The target was a lipoprotein, or possibly one domain of it, with this sequence: MKTRLLSTAIAAATLLALPATAACYADYKAKQDNPLKLHYGVIELPDVACGSAQDAAPEVSRRIAADGWTLLNVLGVFDDAGLDERKASAGPYFLRY

Its binding site brought together strands, a loop and part of a helix. The starting binder was a nanobody: EVQLVESGGGLVQAGGSLRLFCAASGFTVSSYQISWLRQAPGKRREWVALIATDGDTYYADSVKDRFTISRDNAKNTVSLQMNSLKPEDTAIYFCARGNRYSISIAVESYQYWGQGTQVTVSS

A model of the two together, with the target as the first chain:
């Protein structure tokens, strides 16, 4: 009478797929005075700042201020698909801050 | 083909007014930063005013409160209203286009230029 082996349940290692979060960016205009300098930049945002241009403005303003820039305004928020068309225009200020 | 054509230059007495026009073809003026720059005899070309894609305007200190840049999207033109003109405003005035999203006062940031229009302010 040869043994019945109960096959223990194969533990399927379910990798919990973390939800993919889309990266969030803003584009913006900034200035310095005396002399007047202007730049257009692109900056990556945390999710909490990503709701609108208005929501992004405090985060952007704080980060560019370290180099003496005053935020004029955030122009918009966008995902990865908006990066390529803006890269040349932002130049040195593409993902700089 | 991208083209910019300036017009409206001429001779005017000090204290007078003049309006310049920049007619654009081959692109939509509201999609780019457009600037006026000028070059006086014996001087380097200098930035005067710009209008950004969002409609914001900026001016050199030397022309602030005297000059107004505006855009007419229906006519695809940019204009420069110049009031309280001084002999120091005598120059060839150029309109120029930058990159689509850019905002810059650096002369080297502009890729397309008109031929220029002469403004002469007599004392």
């Amino acid at each position: 009478m040869k043994t019945r082996l109960l096959s223990t349940a194969i533990a399927a290692a379910t990798l919990l797929a973390l939800p993919a979060t889309a990266a969030c960016y803003a584009d913006y205009k900034a200035k310095q005075d005396n002399p007047l300098k202007l730049h257009y930049g692109v900056i990556e945002l945390p999710d909490v700042a990503c709701g609108s241009a208005q929501d992004a403005a405090p985060e952007v303003s704080r980060r560019i201020a370290a180099d003496g820039w005053t935020l004029l305004n955030v122009l918009g928020v966008f995902d990865d698909a908006g990066l390529d068309e803006r890269k040349a225009s932002a130049g040195p200020y593409f993902l700089r801050y | 083909e991208v083209q910019l054509v300036e017009s409206g230059g001429g001779l005017v007495q000090a204290g007078g007014s003049l309006r310049l026009f920049c007619a654009a073809s081959g692109f939509t003026v509201s999609s780019y930063q457009i600037s006026w720059l000028r070059q006086a005899p014996g001087k380097r070309r200098e930035w005067v005013a710009l209008i950004a894609t969002d409609g914001d305007t900026y001016y050199a200190d030397s022309v602030k409160d005297r000059f107004t840049i505006s855009r007419d999207n229906a006519k695809n033109t940019v204009s420069l209203q110049m009031n309280s003109l001084k002999p120091e405003d005598t120059a060839i005035y150029f309109c120029a286009r930058g990159n689509r999203y850019s905002i810059s006062i650096a002369v080297e940031s502009y890729q397309y230029w008109g031929q220029g229009t002469q403004v002469t302010v007599s004392s």

Residues are numbered sequentially along each chain, not by an antibody scheme. All structures and binding outcomes here were computed, and none was measured.

The target's strands presented Lys29, Lys37, Leu38, His39, Tyr40 and Leu72, its loop Leu36, and its helix Glu85, Arg86, Ala88 and Ser89. The binder's CDR3 laid Asn99 and Tyr101 against the helix, and Ile103 and Ile105 across the strands. From CDR2, Asp54 and Asp56 formed salt bridges with target Lys29, while Tyr58 hydrogen-bonded to that lysine and rested on Leu38 and Leu72. Framework Trp47 covered target Leu36.

With I105Q in place, the binder was predicted to match the starting design, which remained the current lead. Glutamine kept isoleucine's contact with target Leu38 and added hydrogen bonds to the backbone of Leu36 and Leu38. These may only have repaid the cost of removing water from the amide.

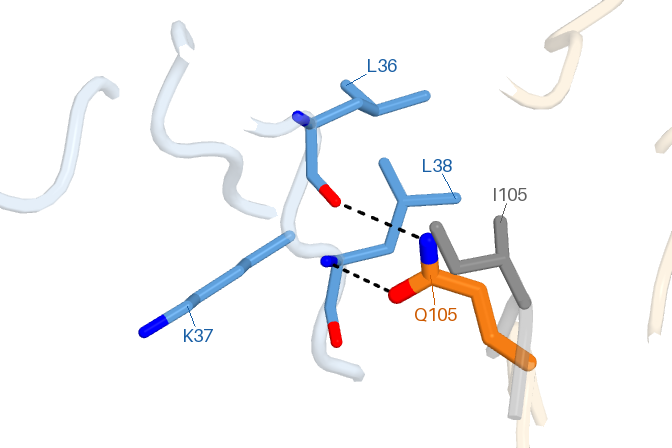
I105Q beside target Leu36, Lys37 and Leu38, with the old side chain gray, the new one orange and target residues blue. Each close-up shows one of several predicted models, with close polar atoms joined by dashes; the text follows the consensus of the predictions, so the two can differ.

As a result of Y58L and I103N, much predicted affinity was lost. Binder Tyr58 and Ile103 had both engaged target Lys29 and Leu38, and without them the nanobody could not be placed reliably. Removing so much nonpolar surface probably undermined the strand contacts, although neither edit could be blamed alone.

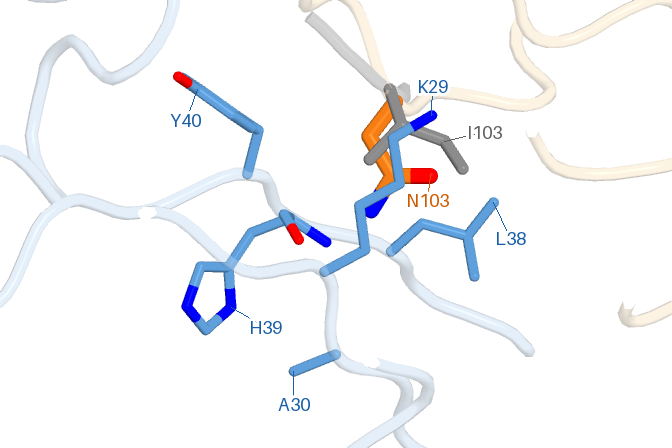
I103N with target Lys29, Leu38, His39 and Tyr40.

For the D54T and Y101A variant, computed affinity fell steeply, and again no dependable binding arrangement emerged. Threonine lacked the charge that had paired with target Lys29. Alanine lacked the ring that had lain against target Tyr40, Glu85, Arg86 and Ser89, and the hydroxyl that had bonded to Glu85. Either loss could have contributed.

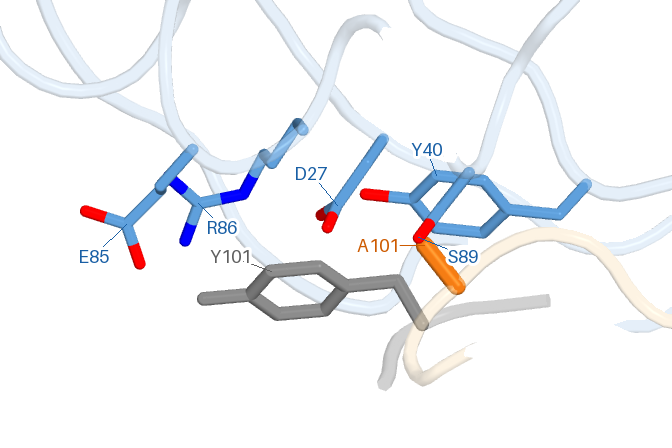
Y101A laid onto the earlier pose, with target Tyr40, Glu85, Arg86 and Ser89.

With Y101F and I105L, the modelled association seemed to hold, and the current lead stood. Phenylalanine preserved the ring's packing but gave up the hydrogen bond to target Glu85, which gained a salt bridge with binder Arg100. Leu105 reached target Leu36 as well as Leu38, while binder Ser102 lost its bond to the Ser89 backbone. The tyrosine hydroxyl appeared dispensable in this setting.

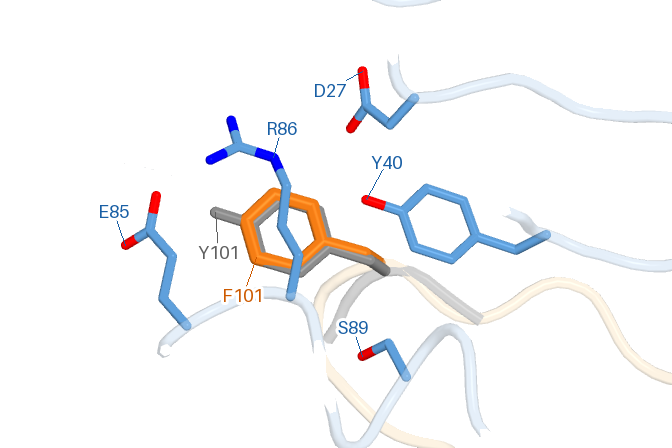
Y101F among target Tyr40, Glu85, Arg86 and Ser89.

For D56G and N99D, the predicted outcome was essentially no change in affinity, and neither edit was kept. Glycine removed one salt bridge to target Lys29. Asp99 hydrogen-bonded to target Ser89 where asparagine had packed, and binder Tyr101 lost its backbone bond to that serine. The Asp56 bridge seemed expendable, perhaps because Asp54 still paired with the lysine.

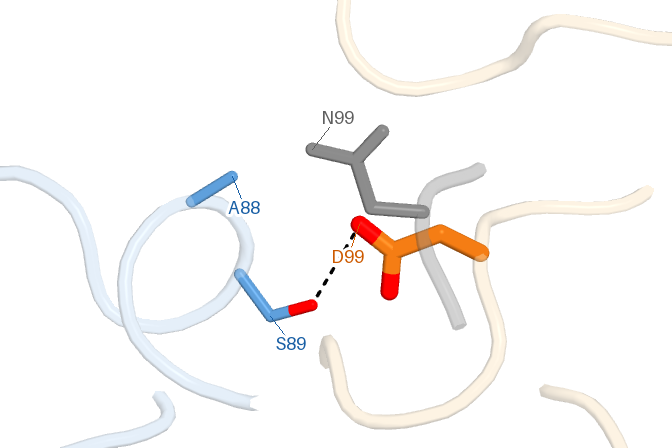
N99D beside target Ala88 and Ser89.

With I103L and I105T in place, the binder was predicted to outbind the starting design, and it became the current lead. Leu103 still lay against target Lys29, Leu38 and His39 but no longer Tyr40, and the smaller, more polar Thr105 retained the contact with Leu38. These contacts did not explain the gain or reveal which edit supplied it.

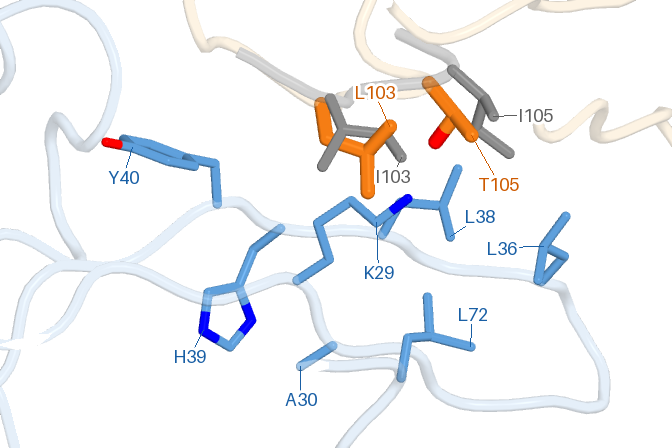
I103L and I105T with target Lys29, Leu36, Leu38, His39 and Tyr40.

As a result of L103M, predicted affinity was gained, and the edit was carried forward. Methionine kept target Lys29 and Leu38 as neighbours and exchanged packing on His39 for a main-chain hydrogen bond with the Tyr40 backbone. Binder Thr105 now touched target Lys37 and bonded to the Leu38 backbone. Elsewhere in the binder, Asp56 lost its salt bridge, and Ser102 went from bonding with target Ser89 to resting against it. The flexible, unbranched side chain may have let CDR3 settle along the strand.

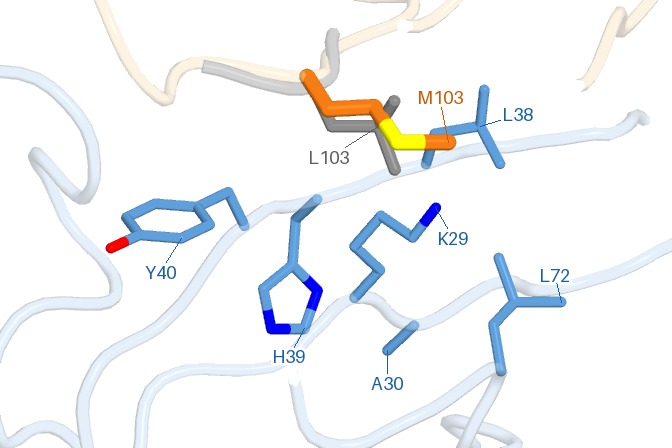
L103M with target Lys29, Leu38, His39 and Tyr40.

For the M103I and T105P variant, expected affinity fell relative to the current lead. Ile103 added contacts with target His39 and Tyr40, and binder Asp56 and Tyr58 regained their polar links to Lys29. However, the hydrogen bonds to the target backbone at Tyr40 and Leu38 disappeared, and proline had neither a hydroxyl nor an amide hydrogen to donate. Those bonds may have been worth more than the recovered contacts.

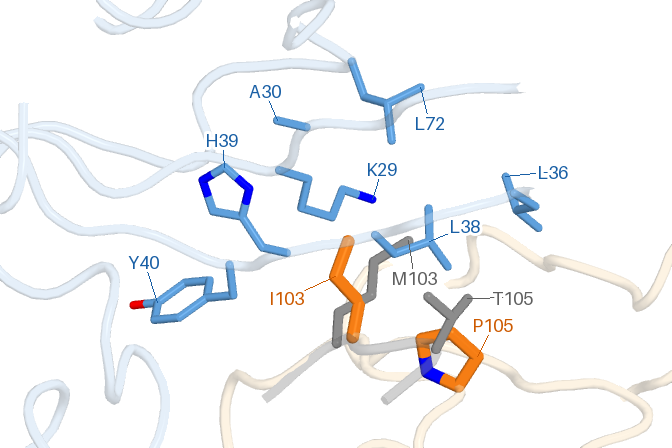
M103I and T105P with target Lys29, Leu38, His39 and Tyr40.

With N99W and M103N, the computed association seemed to hold, leaving the current lead unchanged. Trp99 stayed against target Ala88 and Ser89 without asparagine's bond to the Ala88 backbone. Asn103 packed only against target Lys29, and its main chain paired with His39 instead of Tyr40. New backbone bonds from binder Thr105 to Leu38 and Ser102 to Ser89 may have offset the lost packing. Asparagine at 103 was thus tolerated in this company.

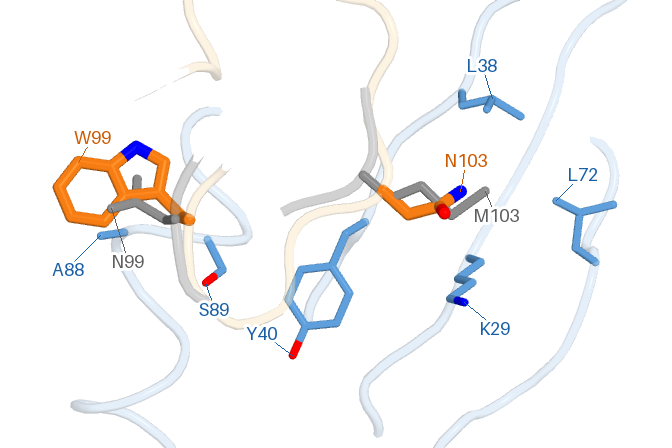
M103N and N99W with target Lys29, Leu38, Tyr40, Ala88 and Ser89.

For T105I, the predicted outcome was a loss of affinity. Isoleucine touched target Leu36 in place of Lys37 and could not reproduce threonine's bond to the Leu38 backbone. Binder Met103 gained packing but lost its own bond to target Tyr40. This reversion isolated the value of threonine in the current lead. Since glutamine had earlier bonded here without benefit, compact shape or the neighbouring residues probably mattered along with the hydroxyl.

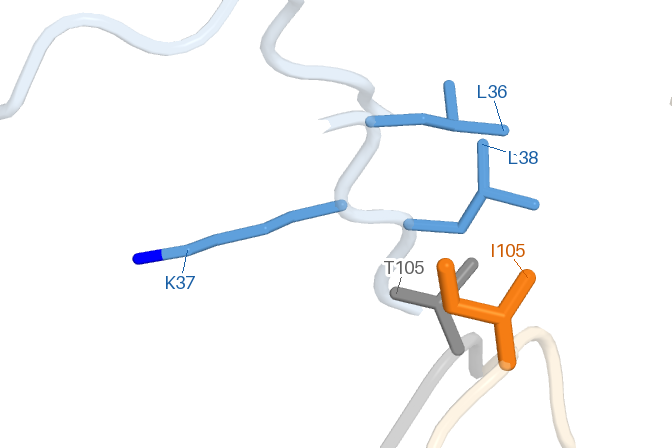
T105I beside target Leu36, Lys37 and Leu38.

With L50I in place, the binder was predicted to underperform the current lead. Either side chain at this CDR2 position only grazed target Leu38, and CDR3 actually gained two hydrogen bonds to the target backbone. The contacts offered no clear reason for the decline.

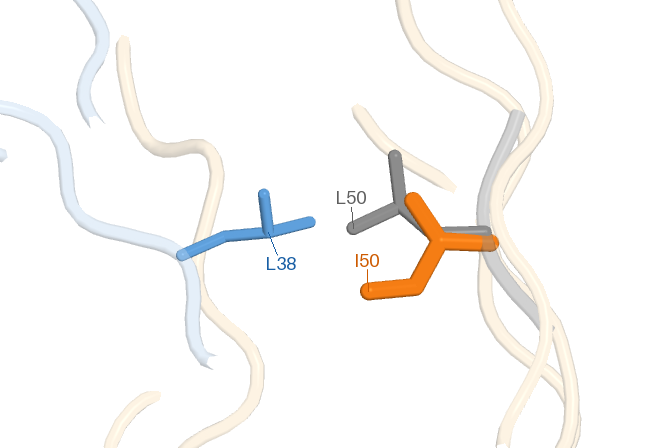
L50I near target Leu38.

As a result of Y58F and S104N, a large amount of modelled affinity was lost. Phe58 still rested on target Leu38 and Leu72, while Asn104 gave up serine's faint contact with Leu38. Binder Met103 traded its bond to target Tyr40 for packing, Thr105 left Lys37, and Asp56 recovered its salt bridge. A shift in CDR3 was plausible, but the missing hydroxyl and the larger loop residue could not be separated as causes.

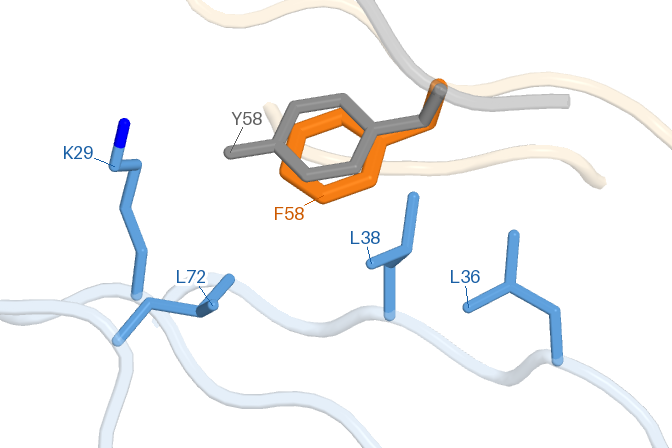
Y58F with target Lys29, Leu36, Leu38 and Leu72.

For the Y58K variant, predicted affinity fell sharply. Tyrosine had covered target Leu38 and Leu72, whereas lysine found no lasting partner and the binder adopted a different pose. A flexible cation was presumably a poor substitute for a ring on two leucines, especially near the positive charge of target Lys29.

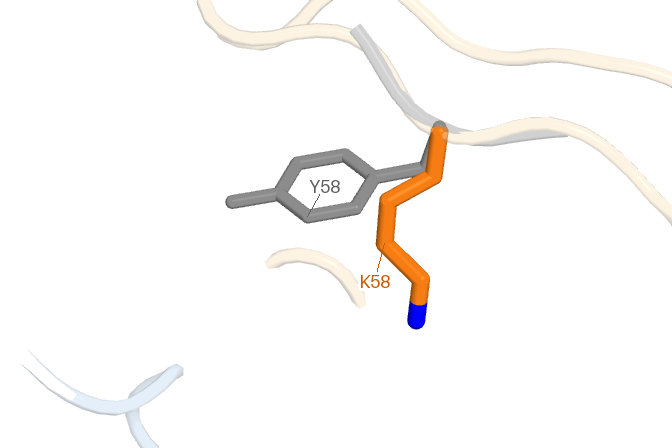
Y58K, with the old binder laid onto the new pose.

With Y59L, the modelled association seemed to hold, and the edit was not retained. Both tyrosine and leucine merely brushed target Leu36, suggesting that this CDR2 position, unlike its neighbour, had little need of a ring.

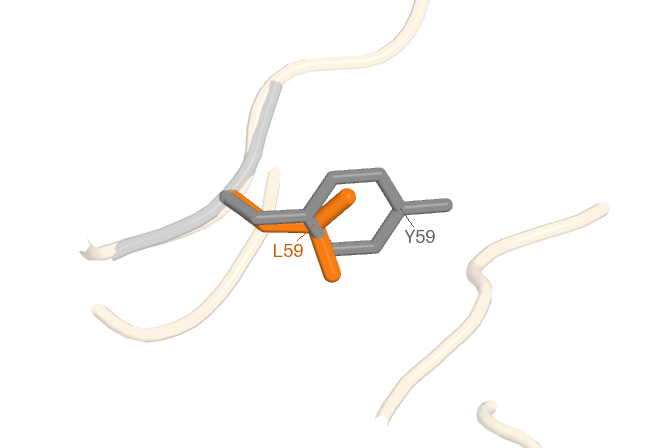
Y59L in the binder's CDR2.

For M103F, the predicted outcome was a gain of affinity, and the variant became the current lead. Phenylalanine kept the contacts with target Lys29 and Leu38 and extended the packing to His39, Tyr40 and Leu72. Its main chain bonded to the backbone of both His39 and Tyr40, although binder Ser102 lost its contact with Ser89. The broad ring apparently filled the surface across the strands while preserving backbone pairing.

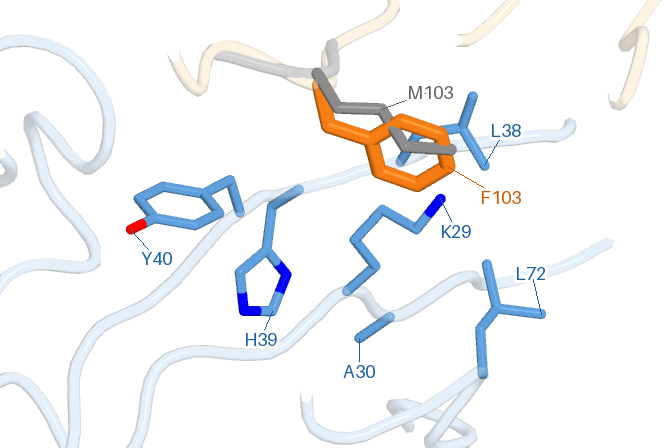
M103F among target Lys29, Leu38, His39, Tyr40 and Leu72.

With Q33N and S109A in place, the binder was expected to outbind the current lead, and both edits were adopted. Neither position, in CDR1 and CDR3 respectively, made persistent contact with the target before or after. The backbone of binder Arg100 gained a hydrogen bond to target Ser89, hinting at an indirect effect on loop shape that could not be assigned to either edit.

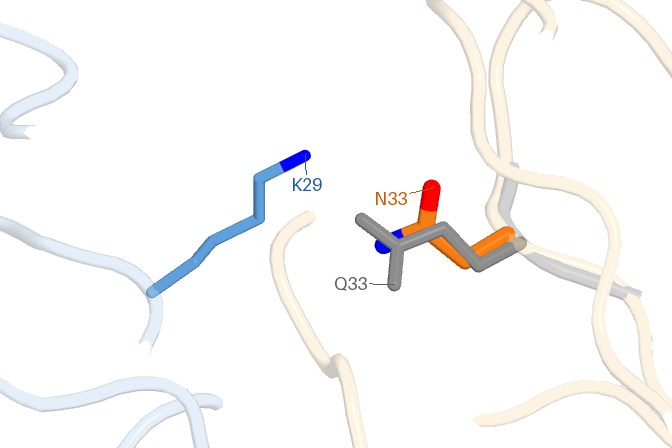
Q33N with target Lys29.

As a result of Y101G and S104D, predicted affinity was lost. Glycine only skimmed target Tyr40 and Ser89, giving up tyrosine's packing and its bonds to Glu85 and Ser89, and binder Asn99 no longer packed against Ala88. Asp104, like serine, scarcely met target Leu38. The missing ring was the likelier cause, although the added charge was not tested alone.

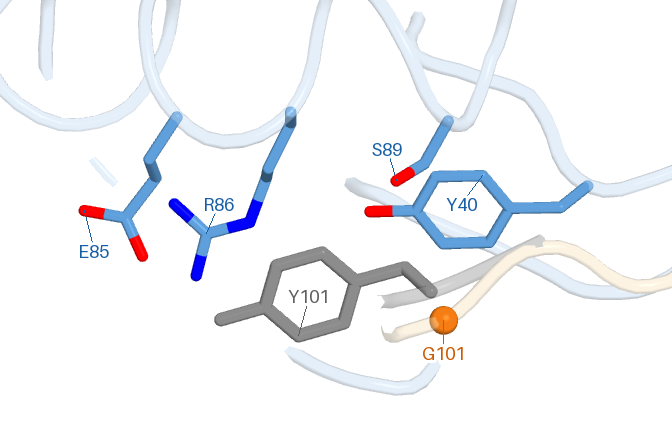
Y101G with target Tyr40, Glu85, Arg86 and Ser89.

The best design overall carried Q33N, I103F, I105T and S109A. It had a confidently modelled interface and was predicted to bind far better than the start. Its sequence was: EVQLVESGGGLVQAGGSLRLFCAASGFTVSSYNISWLRQAPGKRREWVALIATDGDTYYADSVKDRFTISRDNAKNTVSLQMNSLKPEDTAIYFCARGNRYSFSTAVEAYQYWGQGTQVTVSS

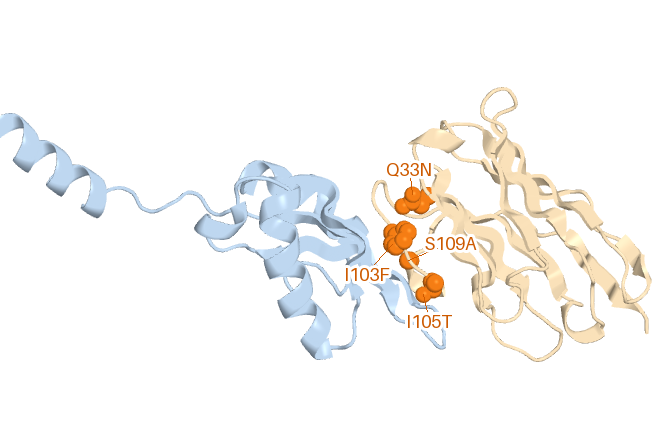
The final complex, with the target pale blue, the binder pale orange and side chains that differ from the start as orange spheres.

Against this target, the predictions favored three aromatic side chains in the binder: Phe103 across the strands, Tyr58 on target Leu38 and Leu72, and a ring at 101 between target Tyr40 and the helix. They also favored hydrogen bonds to the strand backbone, made by the main chain at 103 and a small, polar threonine at 105. Binder Trp47 on Leu36, Asp54 paired with Lys29, and Asn99 and Arg100 at the helix completed the interface, while Asn33 and Ala109 were favored as a pair. Binder positions 56, 59 and 99 tolerated the replacements tried. The predictions argued against lysine at 58, isoleucine at 50, a return to isoleucine at 105, and combinations that removed the ring at 101. Both variants that replaced Ser104 also fared worse, although each carried a second edit.